Side-chain swaps in a minibinder against a GlxA family regulator

The starting design was a 74-residue minibinder of three helices, with its second helix lying across a largely helical surface of the target. That target was a GlxA family transcriptional regulator with an amidase domain from Actinomycetes, and the sequence used may cover only one domain.

Target sequence: MATRVARGIVAAPHREGGQAQYVTRPAAPPERGALSVTMDWALRNLDAPLTVADLAAHASVSERTFARIFTAQLGVSPIRWLTAARIGRARELLETTSADVDHIGRACGLGSPANFRHHFRRATGTTPTGYRRTFGAGPAA

Starting binder sequence: MSEEERERARREARELIEEYERRAGGSLDELASLAMIARLKLQVLGFGENNPEAVVAFKVLRDFYDAVMERKRQ

Backbone model:
């Protein structure tokens, strides 16, 4: 099959009746541009405990409107994306630092140690400590 | 994951970038928007769904997005 990378990027986020109509006009270009601006800001601020409300406020829309726009373009909810982004940040910190595992979870906005471990295991198939042992830079440098 | 699989993921990400450059038609704003959406999708696949090929592609798109934004800031 084509690689999962290509399928993940070009696949439509949702099939609906009438999707055989191939409209070339970008849906809501101002909404797409505003989403991109807000998401650039969010990516630079993942060390803070951002919420969907914070994303929506930055975009100057209601949470309901933000979630609709976000899901239409990304195919996943804003909170599911936030969790994935935070796990990505946590993996980076586990790989490149010797910071305490529970501190990493809180610094990435993943809440309690138990909540952090739950999401991390769902996303990676292993524990934060196990991940660091396998992929980390080694003992305290 | 093999180095062959890793290089294939990078190649596919670069091919997607080339497609975005054609579609953007010289517009840095459009190029940044396309690259941002791809980056966000790859982040979910790579880190939310444990797809290592998507992690590799994400890094390519992230670096490309940063380069586009630097060009816009000139």
């Amino acid at each position: 099959m084509a690689t999962r990378v290509a399928r993940g990027i070009v696949a439509a986020p949702h099939r609906e009746g009438g999707q055989a109509q191939y409209v070339t006009r970008p849906a809501a270009p101002p909404e797409r541009g505003a989403l991109s601006v807000t998401m650039d800001w969010a990516l630079r601020n993942l060390d803070a405990p951002l919420t969907v409300a914070d994303l929506a406020a930055h975009a100057s829309v209601s949470e309901r409107t933000f979630a609709r726009i976000f899901t239409a373009q990304l195919g996943v909810s804003p909170i599911r994306w936030l969790t994935a982004a935070r796990i990505g940040r946590a993996r980076e910190l586990l790989e490149t630092t010797s910071a305490d595992v529970d501190h990493i979870g809180r610094a990435c906005g993943l809440g309690s140690p138990a909540n952090f471990r739950h999401h991390f295991r769902r996303a990676t198939g292993t524990t934060p400590t196990g991940y660091r042992r396998t992929f980390g830079a080694g003992p305290a440098a | 994951m093999s180095e062959e699989e890793r290089e294939r993921a990078r190649r596919e990400a670069r091919e997607l970038i080339e497609e975005y450059e054609r579609r953007a038609g010289g517009s840095l704003d459009e190029l940044a928007s396309l690259a941002m959406i791809a980056r966000l999708k790859l982040q979910v696949l790579g880190f939310g769904e444990n797809n290592p090929e998507a992690v590799v592609a994400f890094k390519v798109l992230r670096d490309f997005y940063d380069a586009v934004m630097e060009r816009k800031r000139q």

All structures and binding effects here came from computation, and none should be taken as an experimental finding.

In helix 2 of the binder, Met36, Ile37, Leu40 and Val44 covered a hydrophobic patch that included the target's Met39, Leu43, Leu74, Val76 and Trp81. Along the same helix, Glu30 and Ser33 engaged target Arg32, Gln43 hydrogen-bonded to target Trp81, and Glu49 paired with target Arg80. Helices 1 and 3 touched the target's N-terminal segment, and binder Tyr65 reached target Asp40. Each round was compared with the baseline, the best design up to that point, and every swap was made in the binder.

Round 1 introduced p.Gly48Asp, and predicted affinity fell sharply. The helix 2 glycine had only grazed the target's Ala84 and Ala123. The variant could not be placed reliably, so its contacts were unknown. A charged side chain may have found neither room nor a partner beside those alanines.

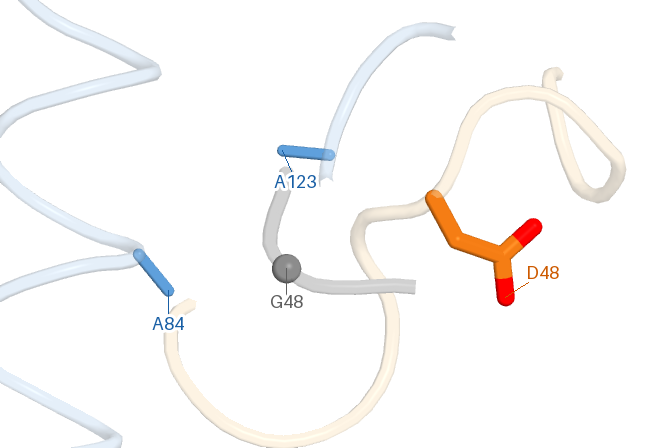
The p.Gly48Asp variant overlaid on the baseline pose near target Ala84 and Ala123, with the old side chain in gray, the new one in orange and target residues in blue. Here and below, any dashes link polar atoms that lie close in one sampled model; the description keeps to bonds found in a majority of the models.

With p.Lys41Tyr in round 2, the modelled interaction got much weaker. In helix 2, the lysine had rested against target Ile9 and Leu74 while hydrogen-bonding to the Ile9 backbone. No dependable pose emerged for the tyrosine variant. A rigid ring probably could not imitate a flexible chain that offers both a greasy stem and a polar tip.

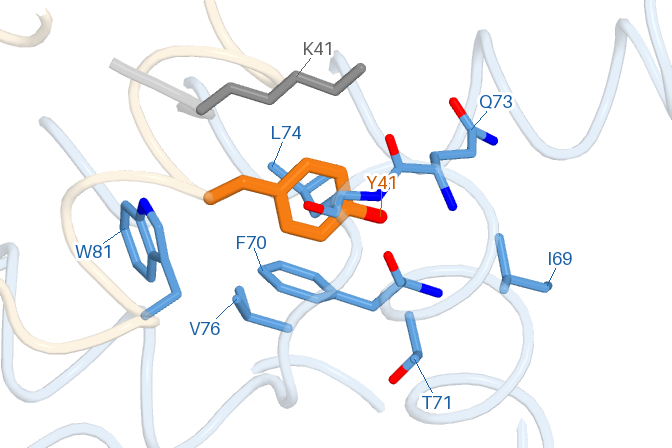
The p.Lys41Tyr variant overlaid on the baseline pose, with target residues including Gln73, Leu74, Val76 and Trp81.

In round 3, p.Phe47Tyr was predicted to bind more tightly. The helix 2 phenylalanine had lain against target Gly88 and Arg91, and tyrosine kept that seat while adding Ala84. Glycine leaves a helix surface open for a flat ring, and the hydroxyl may have suited the polar surroundings of the arginine, although no new hydrogen bond appeared. This variant became the baseline.

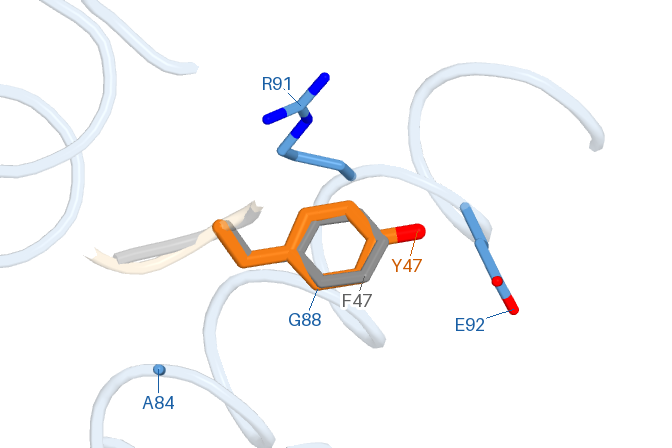
The p.Phe47Tyr swap beside target Ala84, Gly88, Arg91 and Glu92.

Round 4 tried p.Leu16Glu, which was inferior by the score. The helix 1 leucine had nestled against target Ile9, whereas glutamate only brushed target Ala6 and Val10. Trading a hydrophobic contact for a charge among nonpolar residues was the likely cost, and extra packing between binder Gln43 and target Trp81 did not offset it.

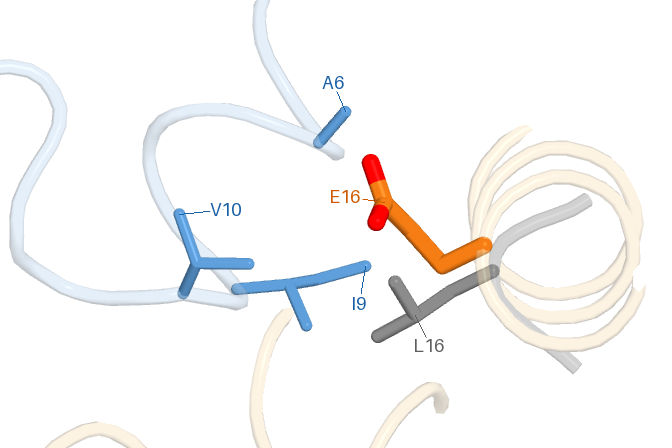
The p.Leu16Glu swap near target Ala6, Ile9 and Val10.

After p.Gln43Ile in round 5, predicted affinity dropped steeply. From helix 2, the glutamine had hydrogen-bonded to target Trp81 and touched Ala85. Isoleucine, which cannot form that bond, held no lasting contact. The binder also moved, and its Glu30 and Ser33 lost hold of target Arg32, suggesting that the glutamine helped to position the whole helix.

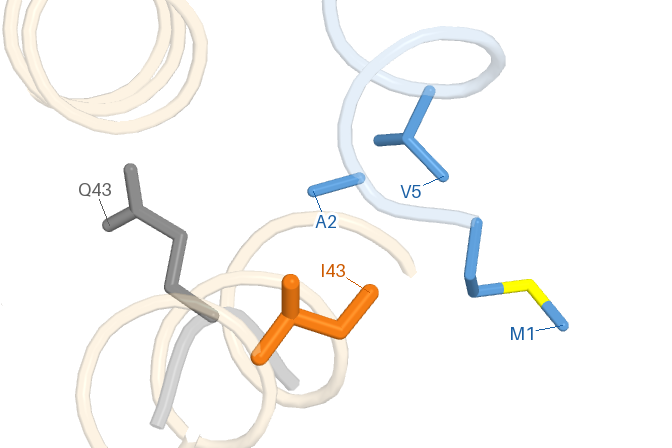
The p.Gln43Ile swap with the old binder overlaid on the new pose, near target Met1, Ala2 and Val5.

The round 6 swap, p.Tyr65Leu, was predicted to bind far more weakly. Tyrosine had extended from helix 3 to lie against target Asp40 and hydrogen-bond with it. Leucine, shorter and without a hydroxyl, did neither. The binder settled differently, with its Met69 now touching Asp40 and its Ser33 bond to target Arg32 gone. Methionine was apparently a poor substitute beside a carboxylate.

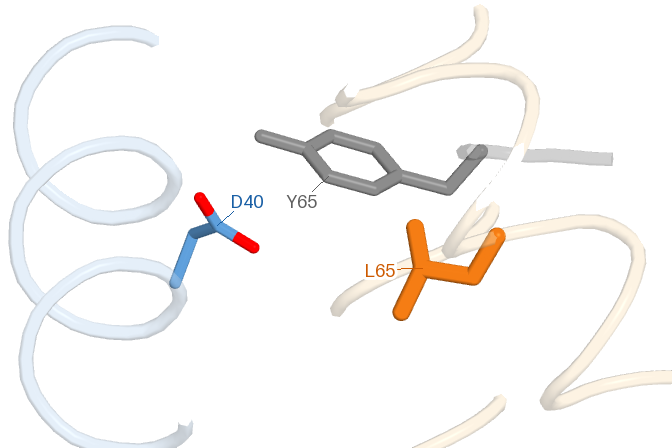
The p.Tyr65Leu swap and target Asp40.

Round 7 brought p.Leu16Phe, and the modelled interaction got weaker. The ring kept leucine's contact with target Ile9 and added Ala6 and Val10, but binder Ser33 lost its bond to target Arg32. Wider contact therefore did not guarantee a better fit. Together with the glutamate result, this suggested that the site preferred a hydrophobic side chain of moderate size.

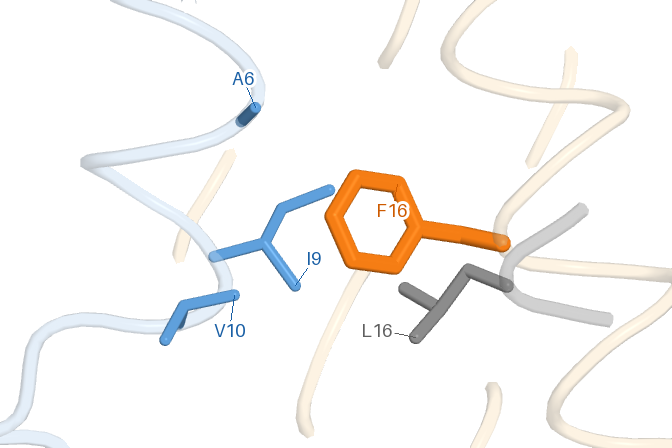
The p.Leu16Phe swap beside target Ala6, Ile9 and Val10.

In round 8, p.Glu12Leu left predicted affinity about level. The helix 1 glutamate had touched target Val5 and hydrogen-bonded to the backbone of Ala6, which leucine merely skimmed. Those contacts seemed to contribute little, and the baseline kept its glutamate.

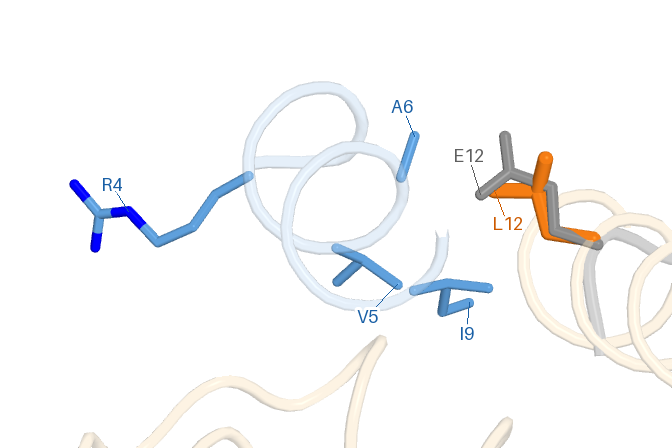
The p.Glu12Leu swap near target Arg4, Val5, Ala6 and Ile9.

For p.Val55Arg in round 9, the modelled interaction was essentially unchanged. The helix 3 valine had hardly reached target Arg91, while arginine lay against it and brought like charges together. Elsewhere, binder Ser33 gained a hydrogen bond to target Ser36 and binder Gln43 leaned on target Trp81, but binder Tyr65 lost its packing against target Asp40. Gains and losses may have cancelled, and the swap was not kept.

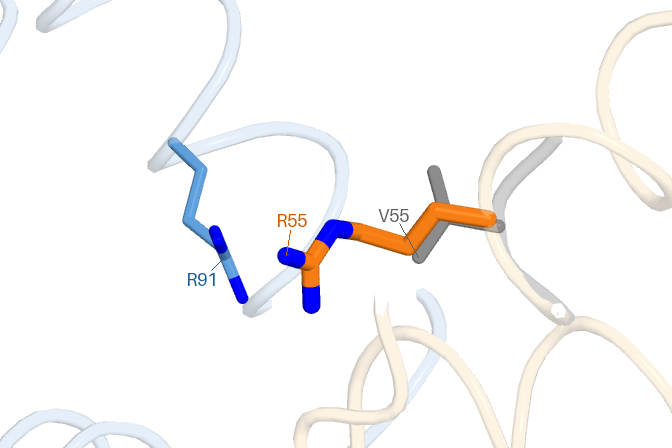
The p.Val55Arg swap and target Arg91.

Round 10 tested p.Tyr20Leu, which was about equal by the score. The helix 1 tyrosine had no consistent partner, and leucine came only lightly against target Ile9. The binder repositioned, losing the contacts of its Ser33 with target Arg32 and its Leu42 with Ile9, so these were apparently not indispensable. The baseline stayed in place.

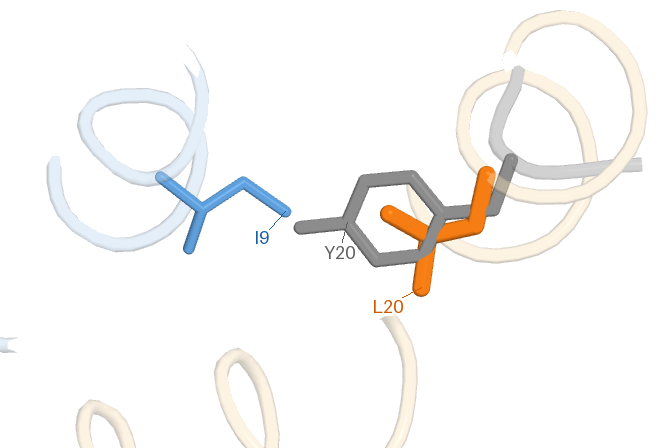
The p.Tyr20Leu swap with the old binder overlaid on the new pose, near target Ile9.

With p.Glu53Asp in round 11, predicted affinity fell a long way. The helix 3 glutamate had rested on target Val5, whereas aspartate made only glancing contact with Ala2 and Val5. Hydrogen bonds from binder Ser33 to target Arg32 and from binder Tyr65 to target Asp40 also disappeared. Aspartate's shorter reach and lower helix propensity may both have mattered, even though the charge was conserved.

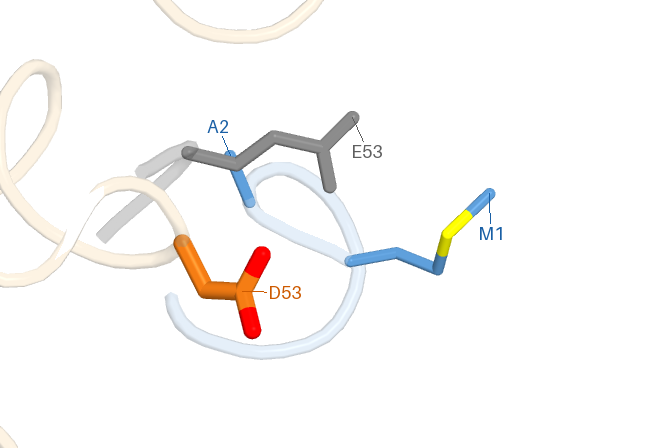
The p.Glu53Asp swap with the old binder overlaid on the new pose, near target Met1 and Ala2.

In round 12, p.Asn51Asp made the modelled interaction much weaker. The asparagine, in the loop between helices 2 and 3, had only just touched target Val5, and the variant's placement was uncertain. So slight a contact did not explain the loss, though the new charge might have disturbed the loop.

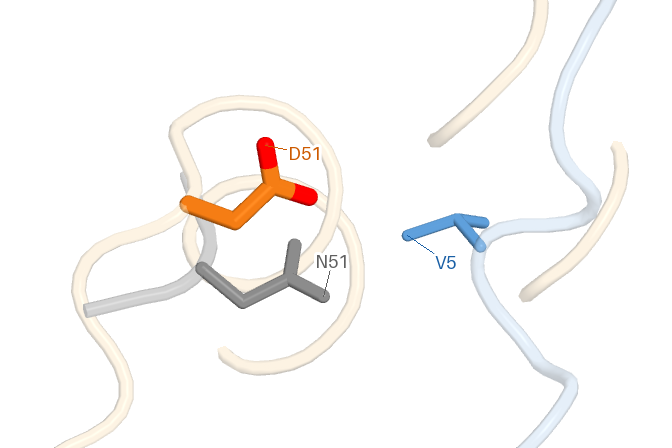
The p.Asn51Asp variant overlaid on the baseline pose near target Val5.

Round 13 introduced p.Leu45His, which was far inferior by the score. The helix 2 leucine had been in faint contact with target Gly8, and histidine lay against Ile9 instead. Binder Ala38 and Lys41 gained contact with target Val10, as did binder Arg39 with target Leu43, while the Ser33 bond to target Arg32 was lost. These changes did not readily explain the result, but a polar ring may have been ill suited to this nonpolar spot.

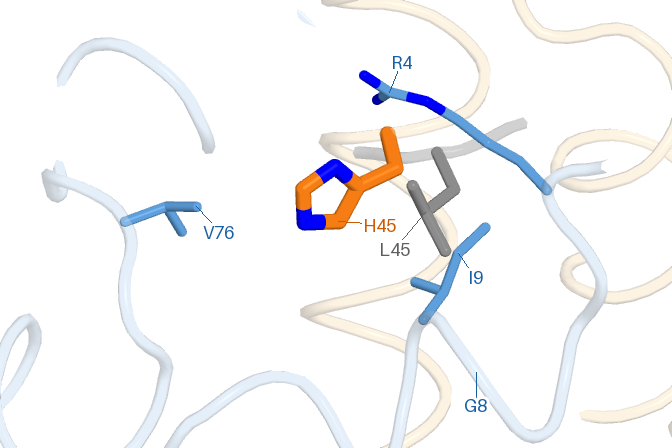
The p.Leu45His swap among target Arg4, Gly8, Ile9 and Val76.

The round 14 variant, p.Glu30Tyr, was predicted to bind much more weakly. Near the start of helix 2, the glutamate had formed a salt bridge with target Arg32. Tyrosine removed the negative charge, and no trustworthy pose was obtained. The charge pair had plausibly anchored this end of the helix.

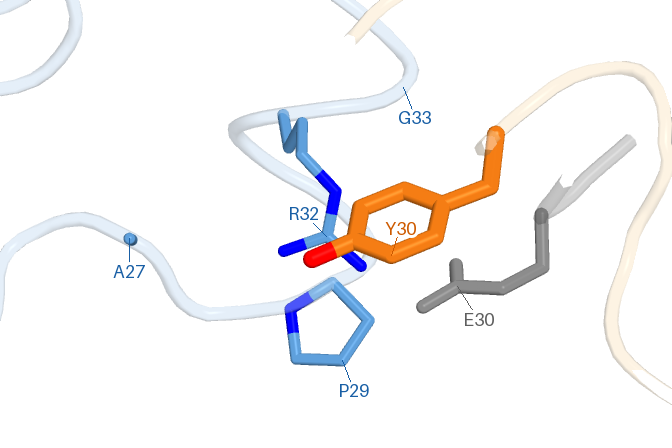
The p.Glu30Tyr variant overlaid on the baseline pose near target Ala27, Pro29, Arg32 and Gly33.

After p.Ile37Leu in round 15, predicted affinity fell. Both isomers reached from helix 2 to target Arg32 and Leu74, and binder Gln43 even gained packing against target Trp81. The contacts offered no clear cause, but isoleucine's branching close to the backbone may have fitted the surface better.

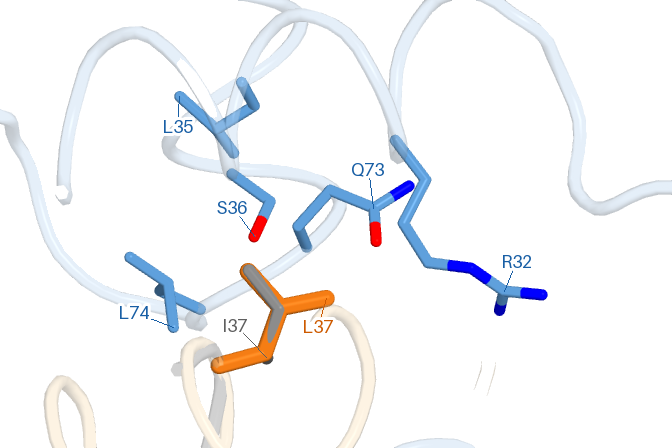
The p.Ile37Leu swap among target Arg32, Leu35, Ser36, Gln73 and Leu74.

Round 16 tried p.Leu34Glu, and the modelled interaction weakened. The helix 2 leucine had lain along target Arg32, and glutamate kept that contact while adding a salt bridge. However, the binder slid, and its Glu30 and Ser33 both lost Arg32. Binder Leu42 also left target Ile9, while binder Leu16 and Ala57 picked up target Arg7 and Ala2, respectively. The new bridge appeared to compete with the existing arrangement around the arginine.

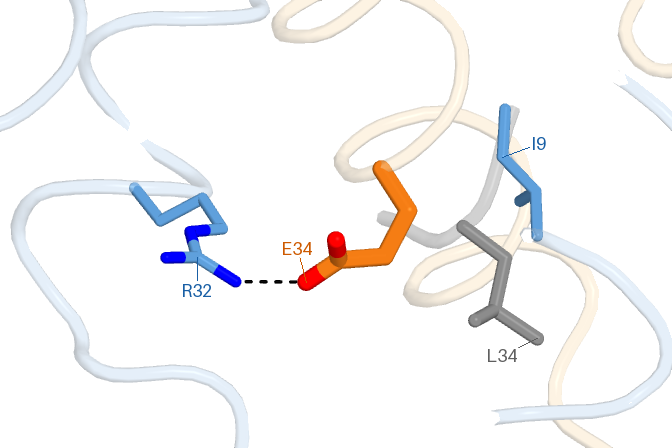
The p.Leu34Glu swap with the old binder overlaid on the new pose, with target Ile9 and Arg32.

With p.Tyr65Gln in round 17, the binder was far inferior by the score. Glutamine can donate hydrogen bonds, yet it kept neither tyrosine's bond to target Asp40 nor its packing there. Binder Asn50 gained contact with target Ala123, and binder Ser33 lost its bond to target Arg32. Since leucine had fared similarly, the position seemed to need tyrosine's combination of reach, ring and hydroxyl.

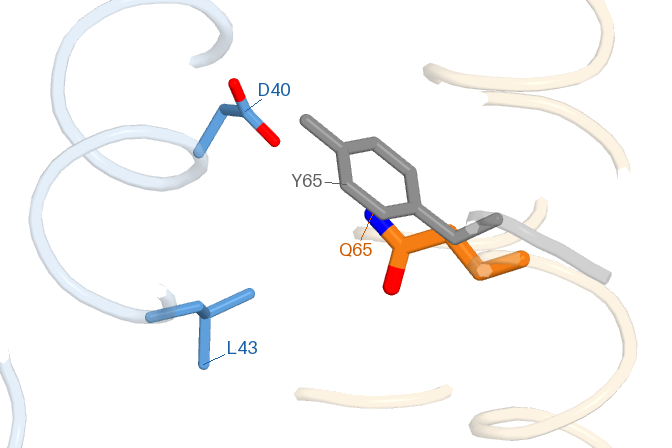
The p.Tyr65Gln swap near target Asp40 and Leu43.

In round 18, p.Leu40Gly raised predicted affinity. The helix 2 leucine had pressed against target Met39, Leu74 and Trp81, all of which glycine only approached lightly. Removing hydrophobic contact usually carries a cost, and glycine tends to destabilize helices, so the local contacts did not explain the gain. The leucine may have crowded the interface, with its removal letting the helix seat better. The swap was kept.

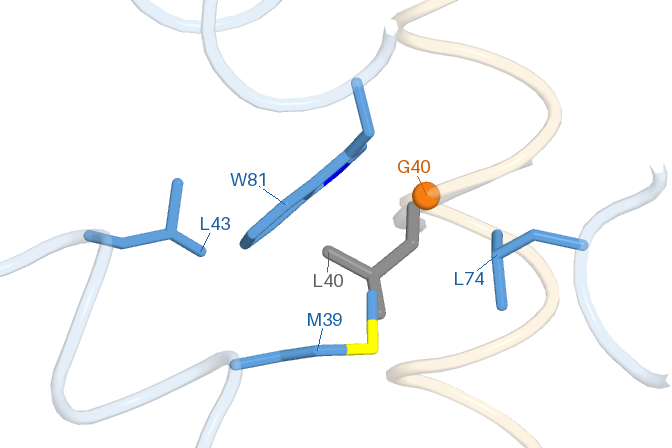
The p.Leu40Gly swap facing target Met39, Leu43, Leu74 and Trp81.

The best design overall carried p.Leu40Gly/p.Phe47Tyr. It was predicted to bind far more tightly than the starting design, and its interface was modelled with confidence.

Final binder sequence: MSEEERERARREARELIEEYERRAGGSLDELASLAMIARGKLQVLGYGENNPEAVVAFKVLRDFYDAVMERKRQ

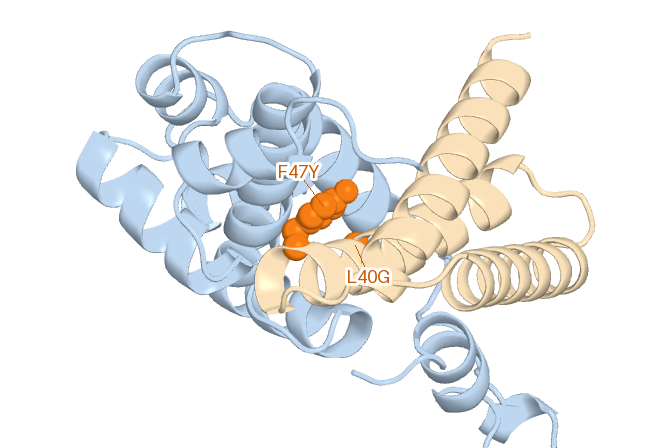
The whole final complex, with the target in pale blue, the binder in pale orange and the positions changed from the start as orange spheres.

Against this target, the predictions favored an interface carried by binder helix 2. Hydrophobic Met36, Ile37 and Val44 covered the patch around target Met39, Leu43, Leu74, Val76 and Trp81, with glycine preferred to leucine at binder position 40. Binder Tyr47 suited the surface of target Ala84, Gly88 and Arg91. Near target Ile9, leucines were preferred at binder positions 16 and 45, and a flexible lysine at 41.

The polar anchors that the predictions favored were binder Glu30 for target Arg32, binder Gln43 for target Trp81, and binder Tyr65 for target Asp40. The final model also paired binder Glu49 with target Arg80 and binder Arg62 with target Glu92, though neither pair was tested by a swap. Binder positions 12, 20 and 55 tolerated the changes tried. The predictions argued against replacing the polar anchors, placing aspartate at binder positions 48, 51 or 53, exchanging isoleucine for leucine at 37, or adding an acid at 34 to compete for target Arg32.